# Antibody Fv variants against an allene oxide cyclase barrel-like protein

Target, an allene oxide cyclase barrel-like domain-containing protein from Nocardioidaceae: MAVMAVGSTGPAQGSGARQAAGSTVRVYSTNTEESFVDVANDGPGLGDMFVFRSNLARGGHRVGHTGVVCTITSAHHDESQCLGSAKINGQGELTIQGLIAGNPKSFSFAITGGTGAYEGAQGTLTVYEVSNKVERLTFTITH

Starting Fv: VH: QVQLVQSGAEVKKPGASVKVSCKAFGYSFTSHKIHWVRQAPGQGLEWVGWINPYFEKTNYAQKFQGRVTMTRDTSISTAYMELSRLRSDDTAVYYCARHDGTRNRLDIWGQGTMVTVSS VL: DIQMTQSPSSVSASVGDRVTIACRASETIESYLNWYQQRPGKAPQLLIYAASRLQSGVPSRFSGSGSGTDFTLTINSLQPEDFATYYCQQHLVGDVTFGGGTKLEIK

A model of the two together, with the target as the first chain:
Amino acid sequence: MAVMAVGSTGPAQGSGARQAAGSTVRVYSTNTEESFVDVANDGPGLGDMFVFRSNLARGGHRVGHTGVVCTITSAHHDESQCLGSAKINGQGELTIQGLIAGNPKSFSFAITGGTGAYEGAQGTLTVYEVSNKVERLTFTITH
Amino acid sequence: QVQLVQSGAEVKKPGASVKVSCKAFGYSFTSHKIHWVRQAPGQGLEWVGWINPYFEKTNYAQKFQGRVTMTRDTSISTAYMELSRLRSDDTAVYYCARHDGTRNRLDIWGQGTMVTVSS
Amino acid sequence: DIQMTQSPSSVSASVGDRVTIACRASETIESYLNWYQQRPGKAPQLLIYAASRLQSGVPSRFSGSGSGTDFTLTINSLQPEDFATYYCQQHLVGDVTFGGGTKLEIK
Repeated sequence: MAVMAVGSTGPAQGSGARQAAGSTVRVYSTNTEESFVDVANDGPGLGDMFVFRSNLARGGHRVGHTGVVCTITSAHHDESQCLGSAKINGQGELTIQGLIAGNPKSFSFAITGGTGAYEGAQGTLTVYEVSNKVERLTFTITH
Repeated sequence: QVQLVQSGAEVKKPGASVKVSCKAFGYSFTSHKIHWVRQAPGQGLEWVGWINPYFEKTNYAQKFQGRVTMTRDTSISTAYMELSRLRSDDTAVYYCARHDGTRNRLDIWGQGTMVTVSS
Repeated sequence: DIQMTQSPSSVSASVGDRVTIACRASETIESYLNWYQQRPGKAPQLLIYAASRLQSGVPSRFSGSGSGTDFTLTINSLQPEDFATYYCQQHLVGDVTFGGGTKLEIK
């Protein structure tokens, strides 16, 4: 499962970002690198990892990137624990984590913090599969 | 030994469907995407699409949307590509190739399957 | 869609020559570009990935360079086994596009 694009809240010059005060950030993510790490070299099993990197876009322009690692925590239930970060150019980073099972079209992760404009961030990342190669990421940020 | 072994040559009439198989040996099948690439006689390489066998997610070239279906059977480490409503210009060698996600490359290729579409 | 243009479409050269093959993308693909060699009747084989990194087992006379939209494959001191068709391939985002190929023939 891939974590895709995170949106910029404001391109405005000199006005600064106010998205950290109860804001929504929406972007579109497309994976640029994706790998499965088979730790025991015996097929998918407990402790194996999916590793992703994506470009983030808004309005056809690159605005950042992500890195995400999902570790299989139940092979029987097809469930993984994911941890990741989204770097938004010129703004800061948002961190996320949560569980995901199967191959859902939509899911949510907790926003666990941030840096820069996003320092103190909490809330929810909602991920929606727009197509087989693009996901829409909606960060609903609270403080 | 890591390898991909494809099914044998097929001869089909226009309007029919063909299903080509690609069996993986020597590595964890679900840990790598499989790409399908075709080559018409005397022509260059044309990407058809990929399947992620862990999630059974697919991505098809726009040209093949609606005519191609990629599936897999993880119990026998095999990927499939089915192309429907065949035309004479679908005559080509069809290759499967393993995607090394760590270095973003197609590092292992099958031997190819010739599909001939003629009336 | 990203279009990949290779030039020349064919080149004649002698053993010992230096040959340069060009590949141009219609939009930036950063360094997500690979080069493949295909001998007649055989499947393609990977030569170079990430624009400039040599695949294990590939002779050092092969090199790749470029980033963004313009890329080159260089073969120094051609050997008889190098007469083949060469393809570039982009894989920036989900979609894959090959160049049209460059056939390298013995003069």

The site comprised the target strand from T30 to D38, other strand residues including F50, R62 and D78, and loop residues such as P44, N103, N132 and K133. Target residues carry no prefix, whereas H: and L: mark the binder's heavy and light chains, each numbered sequentially. All structures and binding outcomes were computational predictions, and none came from an assay. Each round was built on and compared with the reference, the best design up to that point.

## CDR-L1, CDR-L3 and the adjoining CDR-H2 edge

Round 1 combined L:Y32->K + L:V93->L. In CDR-L1, L:Y32 lay against T32 and E33 and hydrogen-bonded to E33, while L:V93 in CDR-L3 rested on T30. Predicted affinity for the variant went down, and the starting design remained the reference. The complex could not be modeled reliably, and this round alone did not separate the two mutations.

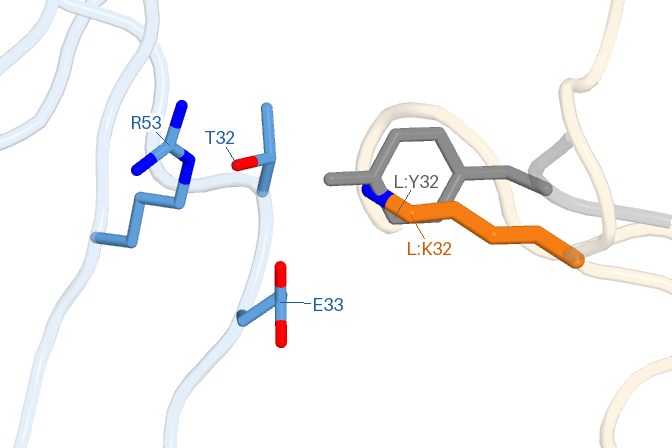
L:Y32->K is shown near T32, E33 and R53, with the old side chain in gray, the new one in orange and target residues in blue. In every panel, a dashed line is a polar contact in that particular model; the text follows the consensus of the predictions, so the two can differ.

Round 2 tested L:V93->L alone, lengthening the side chain that met T30. The variant was expected to gain a great deal of affinity and became the reference. Leucine still contacted T30, and its longer reach probably filled the space there better. The result also implicated L:Y32->K in the preceding loss, suggesting that a positive charge near E33 was no substitute for tyrosine.

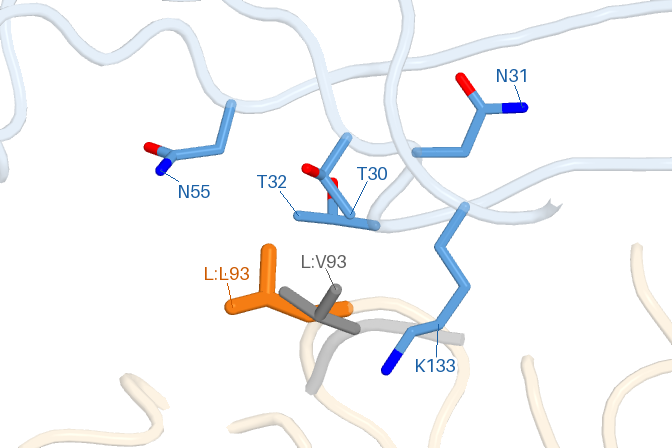
L:V93->L is shown with T30, N31, T32, N55 and K133.

Round 3 introduced H:N59->E in CDR-H2, where asparagine leaned against K133. When the mutation was modeled, the complex was destabilized, and it was not retained. Glutamate kept the contact but formed no salt bridge with K133. It may have paid a desolvation cost without compensation, particularly as L:D95 already paired with that lysine.

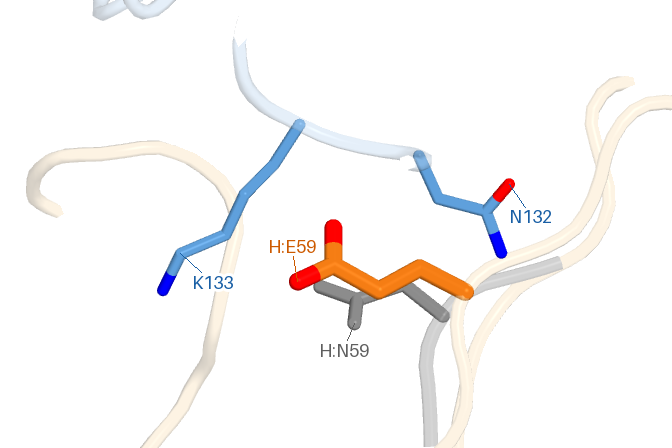
H:N59->E is shown beside N132 and K133.

Round 4 made L:Y32->W, enlarging the ring that covered T32 and E33 and hydrogen-bonded to the latter. Predicted affinity fell sharply, leaving the reference unchanged. No dependable binding geometry emerged. Together with the lysine variant, this suggested that the position depended on the particular size and hydroxyl group of tyrosine.

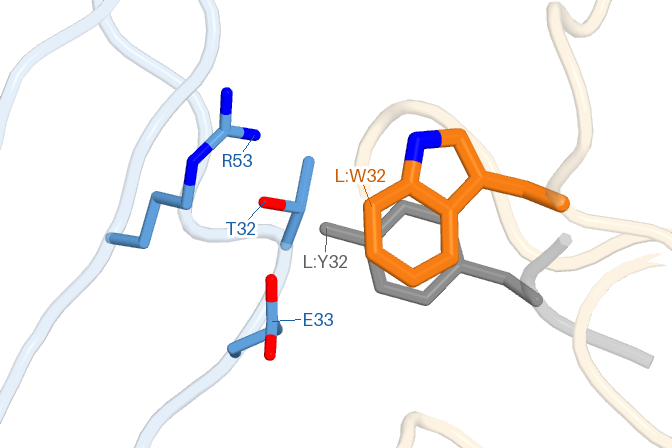
L:Y32->W is shown with T32, E33 and R53.

Round 5 applied L:E30->Q to the CDR-L1 glutamate that formed a salt bridge with R62. The variant was predicted to lose much of its affinity and was set aside. Its placement on the target was uncertain. Because glutamine nearly matches glutamate in shape, loss of the negative charge facing R62 was the likely cause.

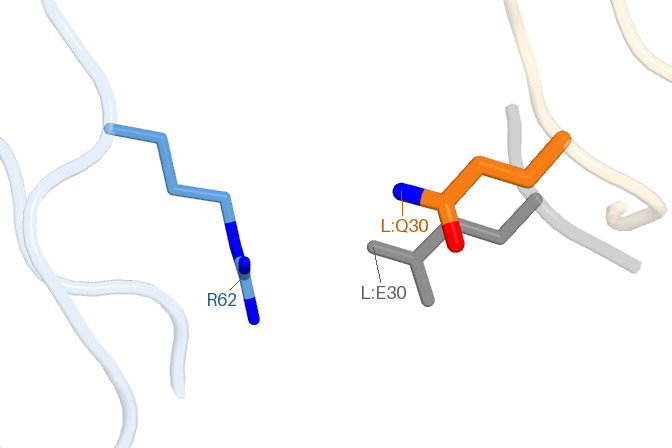
L:E30->Q is shown opposite R62.

Round 6 paired H:K57->I + L:G94->R. H:K57 had formed a salt bridge with E129 in the starting model but only grazed E129 and N132 in the reference, and L:G94 lightly touched N31. The modeled complex was strongly destabilized, and neither mutation was kept. No reliable structure was available to apportion the effect. Removing a positive charge near E129 or replacing a flexible glycine with a bulky residue could each have contributed.

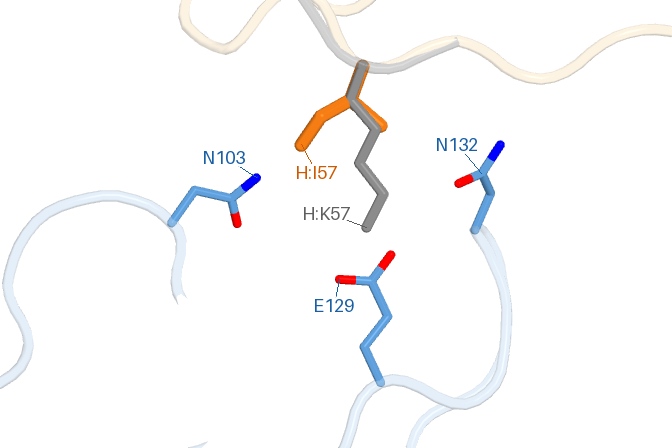
H:K57->I is shown superimposed on the earlier design's pose, with N103, E129 and N132.

Round 7 examined L:D95->Y in CDR-L3, where aspartate lay against K133 and formed a salt bridge with it. Computed affinity dropped steeply, so the aspartate stayed. The variant could not be positioned with confidence. Tyrosine can lie along a lysine side chain, but it cannot supply the ion pair that probably secured this loop.

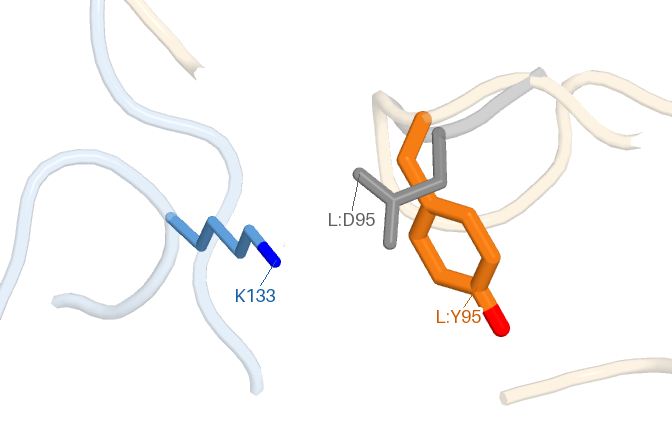
L:D95->Y is shown next to K133.

## CDR-H3 and the backbone contacts

Round 8 placed H:T102->N in CDR-H3, where threonine engaged S35 through both backbone and side-chain hydrogen bonding. The variant was predicted to gain affinity and became the reference, now carrying L:V93->L + H:T102->N. Asparagine preserved the bonding to S35, and a backbone hydrogen bond appeared between L:L93 and K133. The amide may have suited the polar strand while allowing the Fv to settle slightly differently.

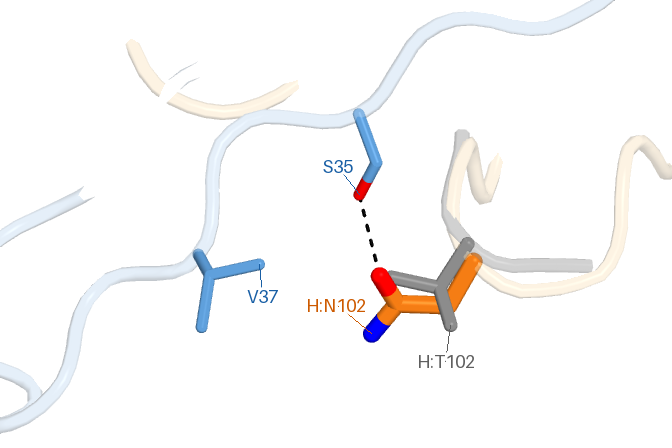
H:T102->N is shown with S35 and V37.

Round 9 joined H:T58->N + L:L92->Q. H:T58 in CDR-H2 made a backbone hydrogen bond to N132, and L:L92 in CDR-L3 had marginal contact with N31, T32 and R62. When the pair was modeled, the complex became less stable, and the reference stood. The bond to N132 survived and L:Q92 still skimmed T32 and R62, but the bond between L:L93 and K133 disappeared. A small shift in CDR-L3 was plausible, although neither mutation was tested alone.

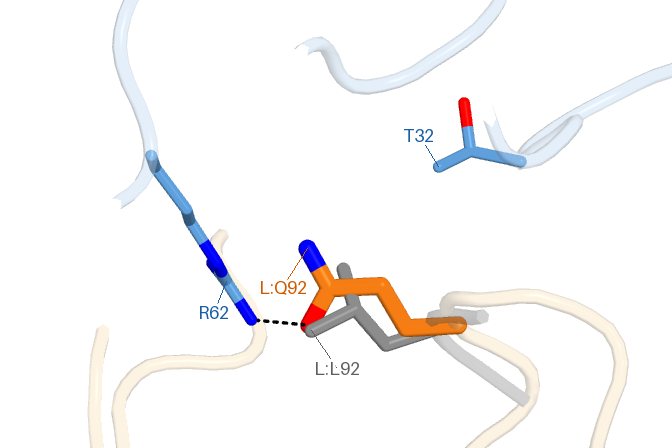
L:L92->Q is shown near T32 and R62.

## CDR-H1 and the surface around P44

Round 10 brought H:T30->L + H:S31->T into CDR-H1. In the reference, H:T30 only just reached P44, and H:S31 sat against F36. Predicted affinity rose, and both mutations were carried into the new reference. H:L30 packed against P44, while H:T31 spanned F36, D38 and P44. The added nonpolar bulk probably covered the proline and phenylalanine more fully, though the gain could be assigned only to the pair.

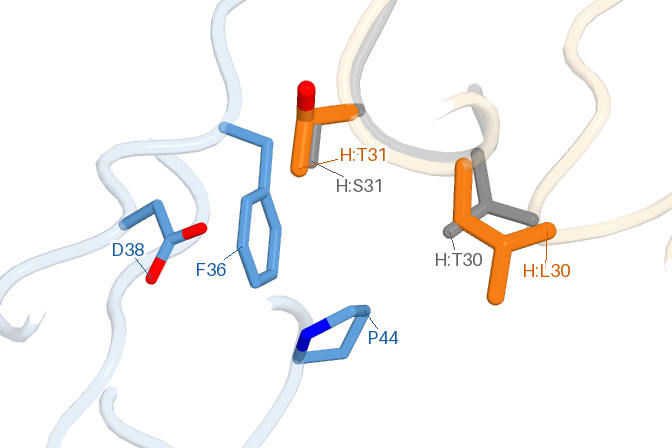
H:T30->L + H:S31->T is shown with F36, D38 and P44.

Round 11 tested H:S28->F + L:H91->S. H:S28 made glancing contact with D38, G43 and P44, as did L:H91 in CDR-L3 with T32. The variant was expected to keep roughly the affinity of the reference and was not adopted. H:F28 lay along N41, D42 and G43, while L:S91 remained at the fringe of T32. An aromatic ring may have gained little from that polar stretch, or the two mutations may have offset each other.

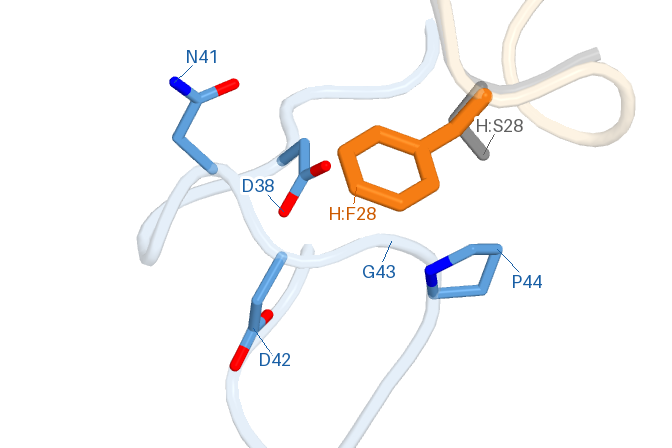
H:S28->F is shown with D38, N41, D42, G43 and P44.

## The F50 patch, the E34 strand and the rim

Round 12 combined H:F55->L + L:G94->D. The CDR-H2 phenylalanine rested on F50 and N103, and the glycine brushed N31. In the model, the complex was greatly destabilized, and both mutations were dropped. H:L55 lost F50 and scarcely reached N103, while L:D94 sat close to the like-charged E34. Lost aromatic packing, charge repulsion or both probably outweighed new packing between L:L92 and T32. As in round 6, losing the glycine itself may also have mattered.

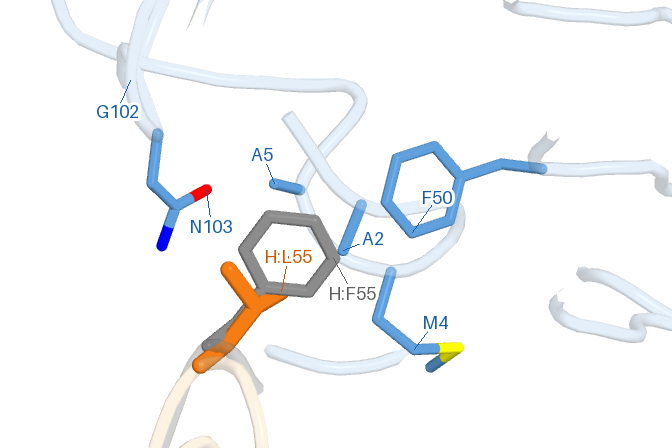
H:F55->L is shown with A2, M4, A5, F50, G102 and N103.

Round 13 introduced H:G101->L at a CDR-H3 glycine in faint contact with E34 and S35. Predicted affinity went down markedly, and glycine was retained. The modeling gave no trustworthy pose, so contacts could not explain the loss. Leucine may have crowded the target strand or distorted the loop that presented H:N102.

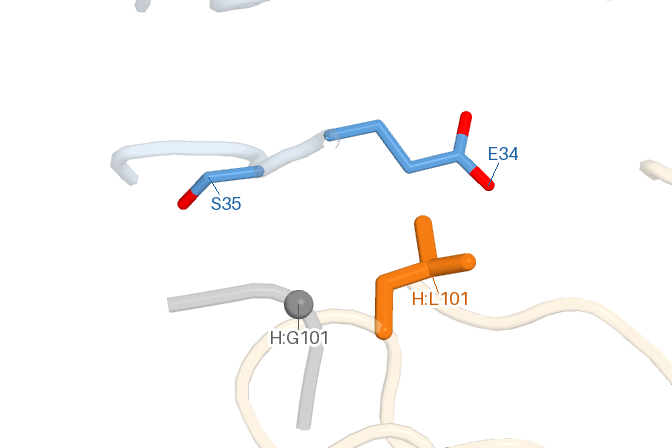
H:G101->L is shown beside E34 and S35.

Round 14 made H:K57->S, shortening a lysine that loosely bordered N103, E129 and N132. The variant was predicted to lose affinity, and the reference was kept. Serine retained only a slight contact with N103, and the backbone hydrogen bond from H:T58 to N132 was lost. The long, positive side chain probably helped hold CDR-H2 near E129 and N132, a reading also consistent with the isoleucine variant of round 6.

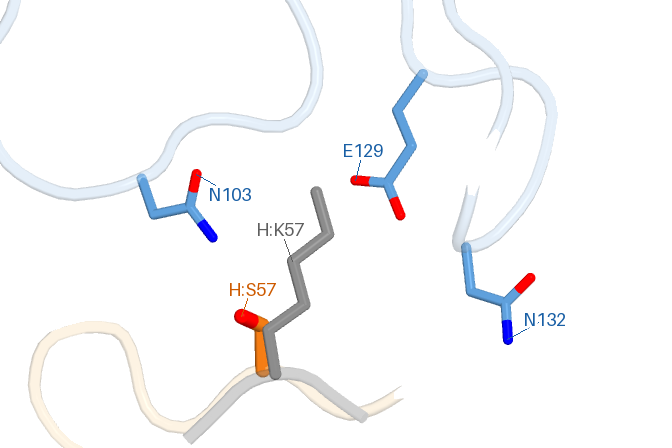
H:K57->S is shown with N103, E129 and N132.

Round 15 examined L:T28->Q in CDR-L1, where threonine made a backbone hydrogen bond to R62. When the mutation was modeled, the complex was essentially unaffected, and the reference did not change. Glutamine made the same bond, which presumably depended little on the side chain.

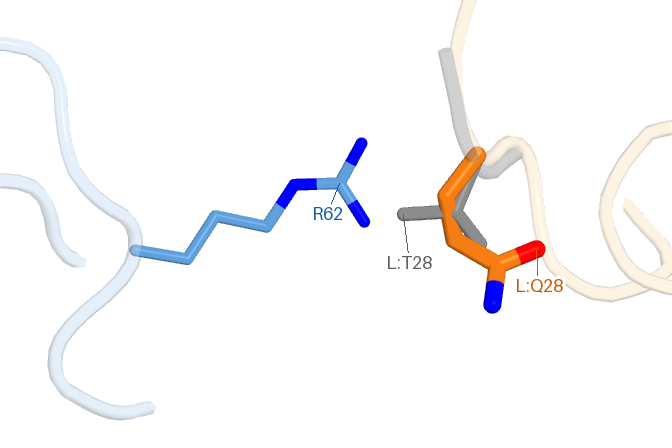
L:T28->Q is shown near R62.

## The assembled interface

The best design was that of round 10, carrying H:T30->L + H:S31->T + H:T102->N + L:V93->L. Its predicted binding was far better than that of the starting Fv, and its interface was modeled with confidence.

Final Fv: VH: QVQLVQSGAEVKKPGASVKVSCKAFGYSFLTHKIHWVRQAPGQGLEWVGWINPYFEKTNYAQKFQGRVTMTRDTSISTAYMELSRLRSDDTAVYYCARHDGNRNRLDIWGQGTMVTVSS VL: DIQMTQSPSSVSASVGDRVTIACRASETIESYLNWYQQRPGKAPQLLIYAASRLQSGVPSRFSGSGSGTDFTLTINSLQPEDFATYYCQQHLLGDVTFGGGTKLEIK

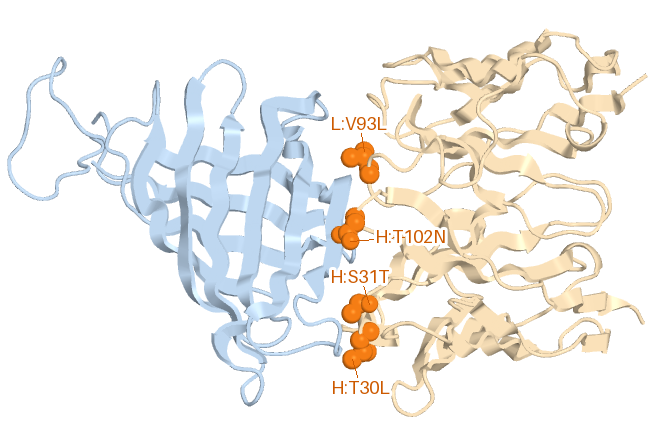
The whole final complex is shown with the target in pale blue, the binder in pale orange and side chains that differ from the start as orange spheres.

The predictions favored a binder with moderate nonpolar bulk in two places: leucine at L:93 against T30 and N55, and the H:L30 and H:T31 pair over F36, D38 and P44. Aromatic residues supplied further packing, with H:Y54 on P44 and F50 and hydrogen-bonded to D78, H:F55 on F50 and N103, and tyrosine specifically at L:32 against T32 and E33.

Among polar positions, the models preferred acidic side chains at L:30 and L:95 facing R62 and K133, asparagine at H:102 beside S35, and lysine at H:57. H:K33 paired with E34 and H:N104 hydrogen-bonded to the T32 backbone, although these residues, like H:Y54, were never varied.

The predictions argued against removing either light-chain salt bridge, replacing L:Y32, placing an acid at H:59 or adding bulk at H:G101. On the weaker evidence of paired mutations, they also disfavored shrinking H:F55 and putting a charged residue in place of L:G94.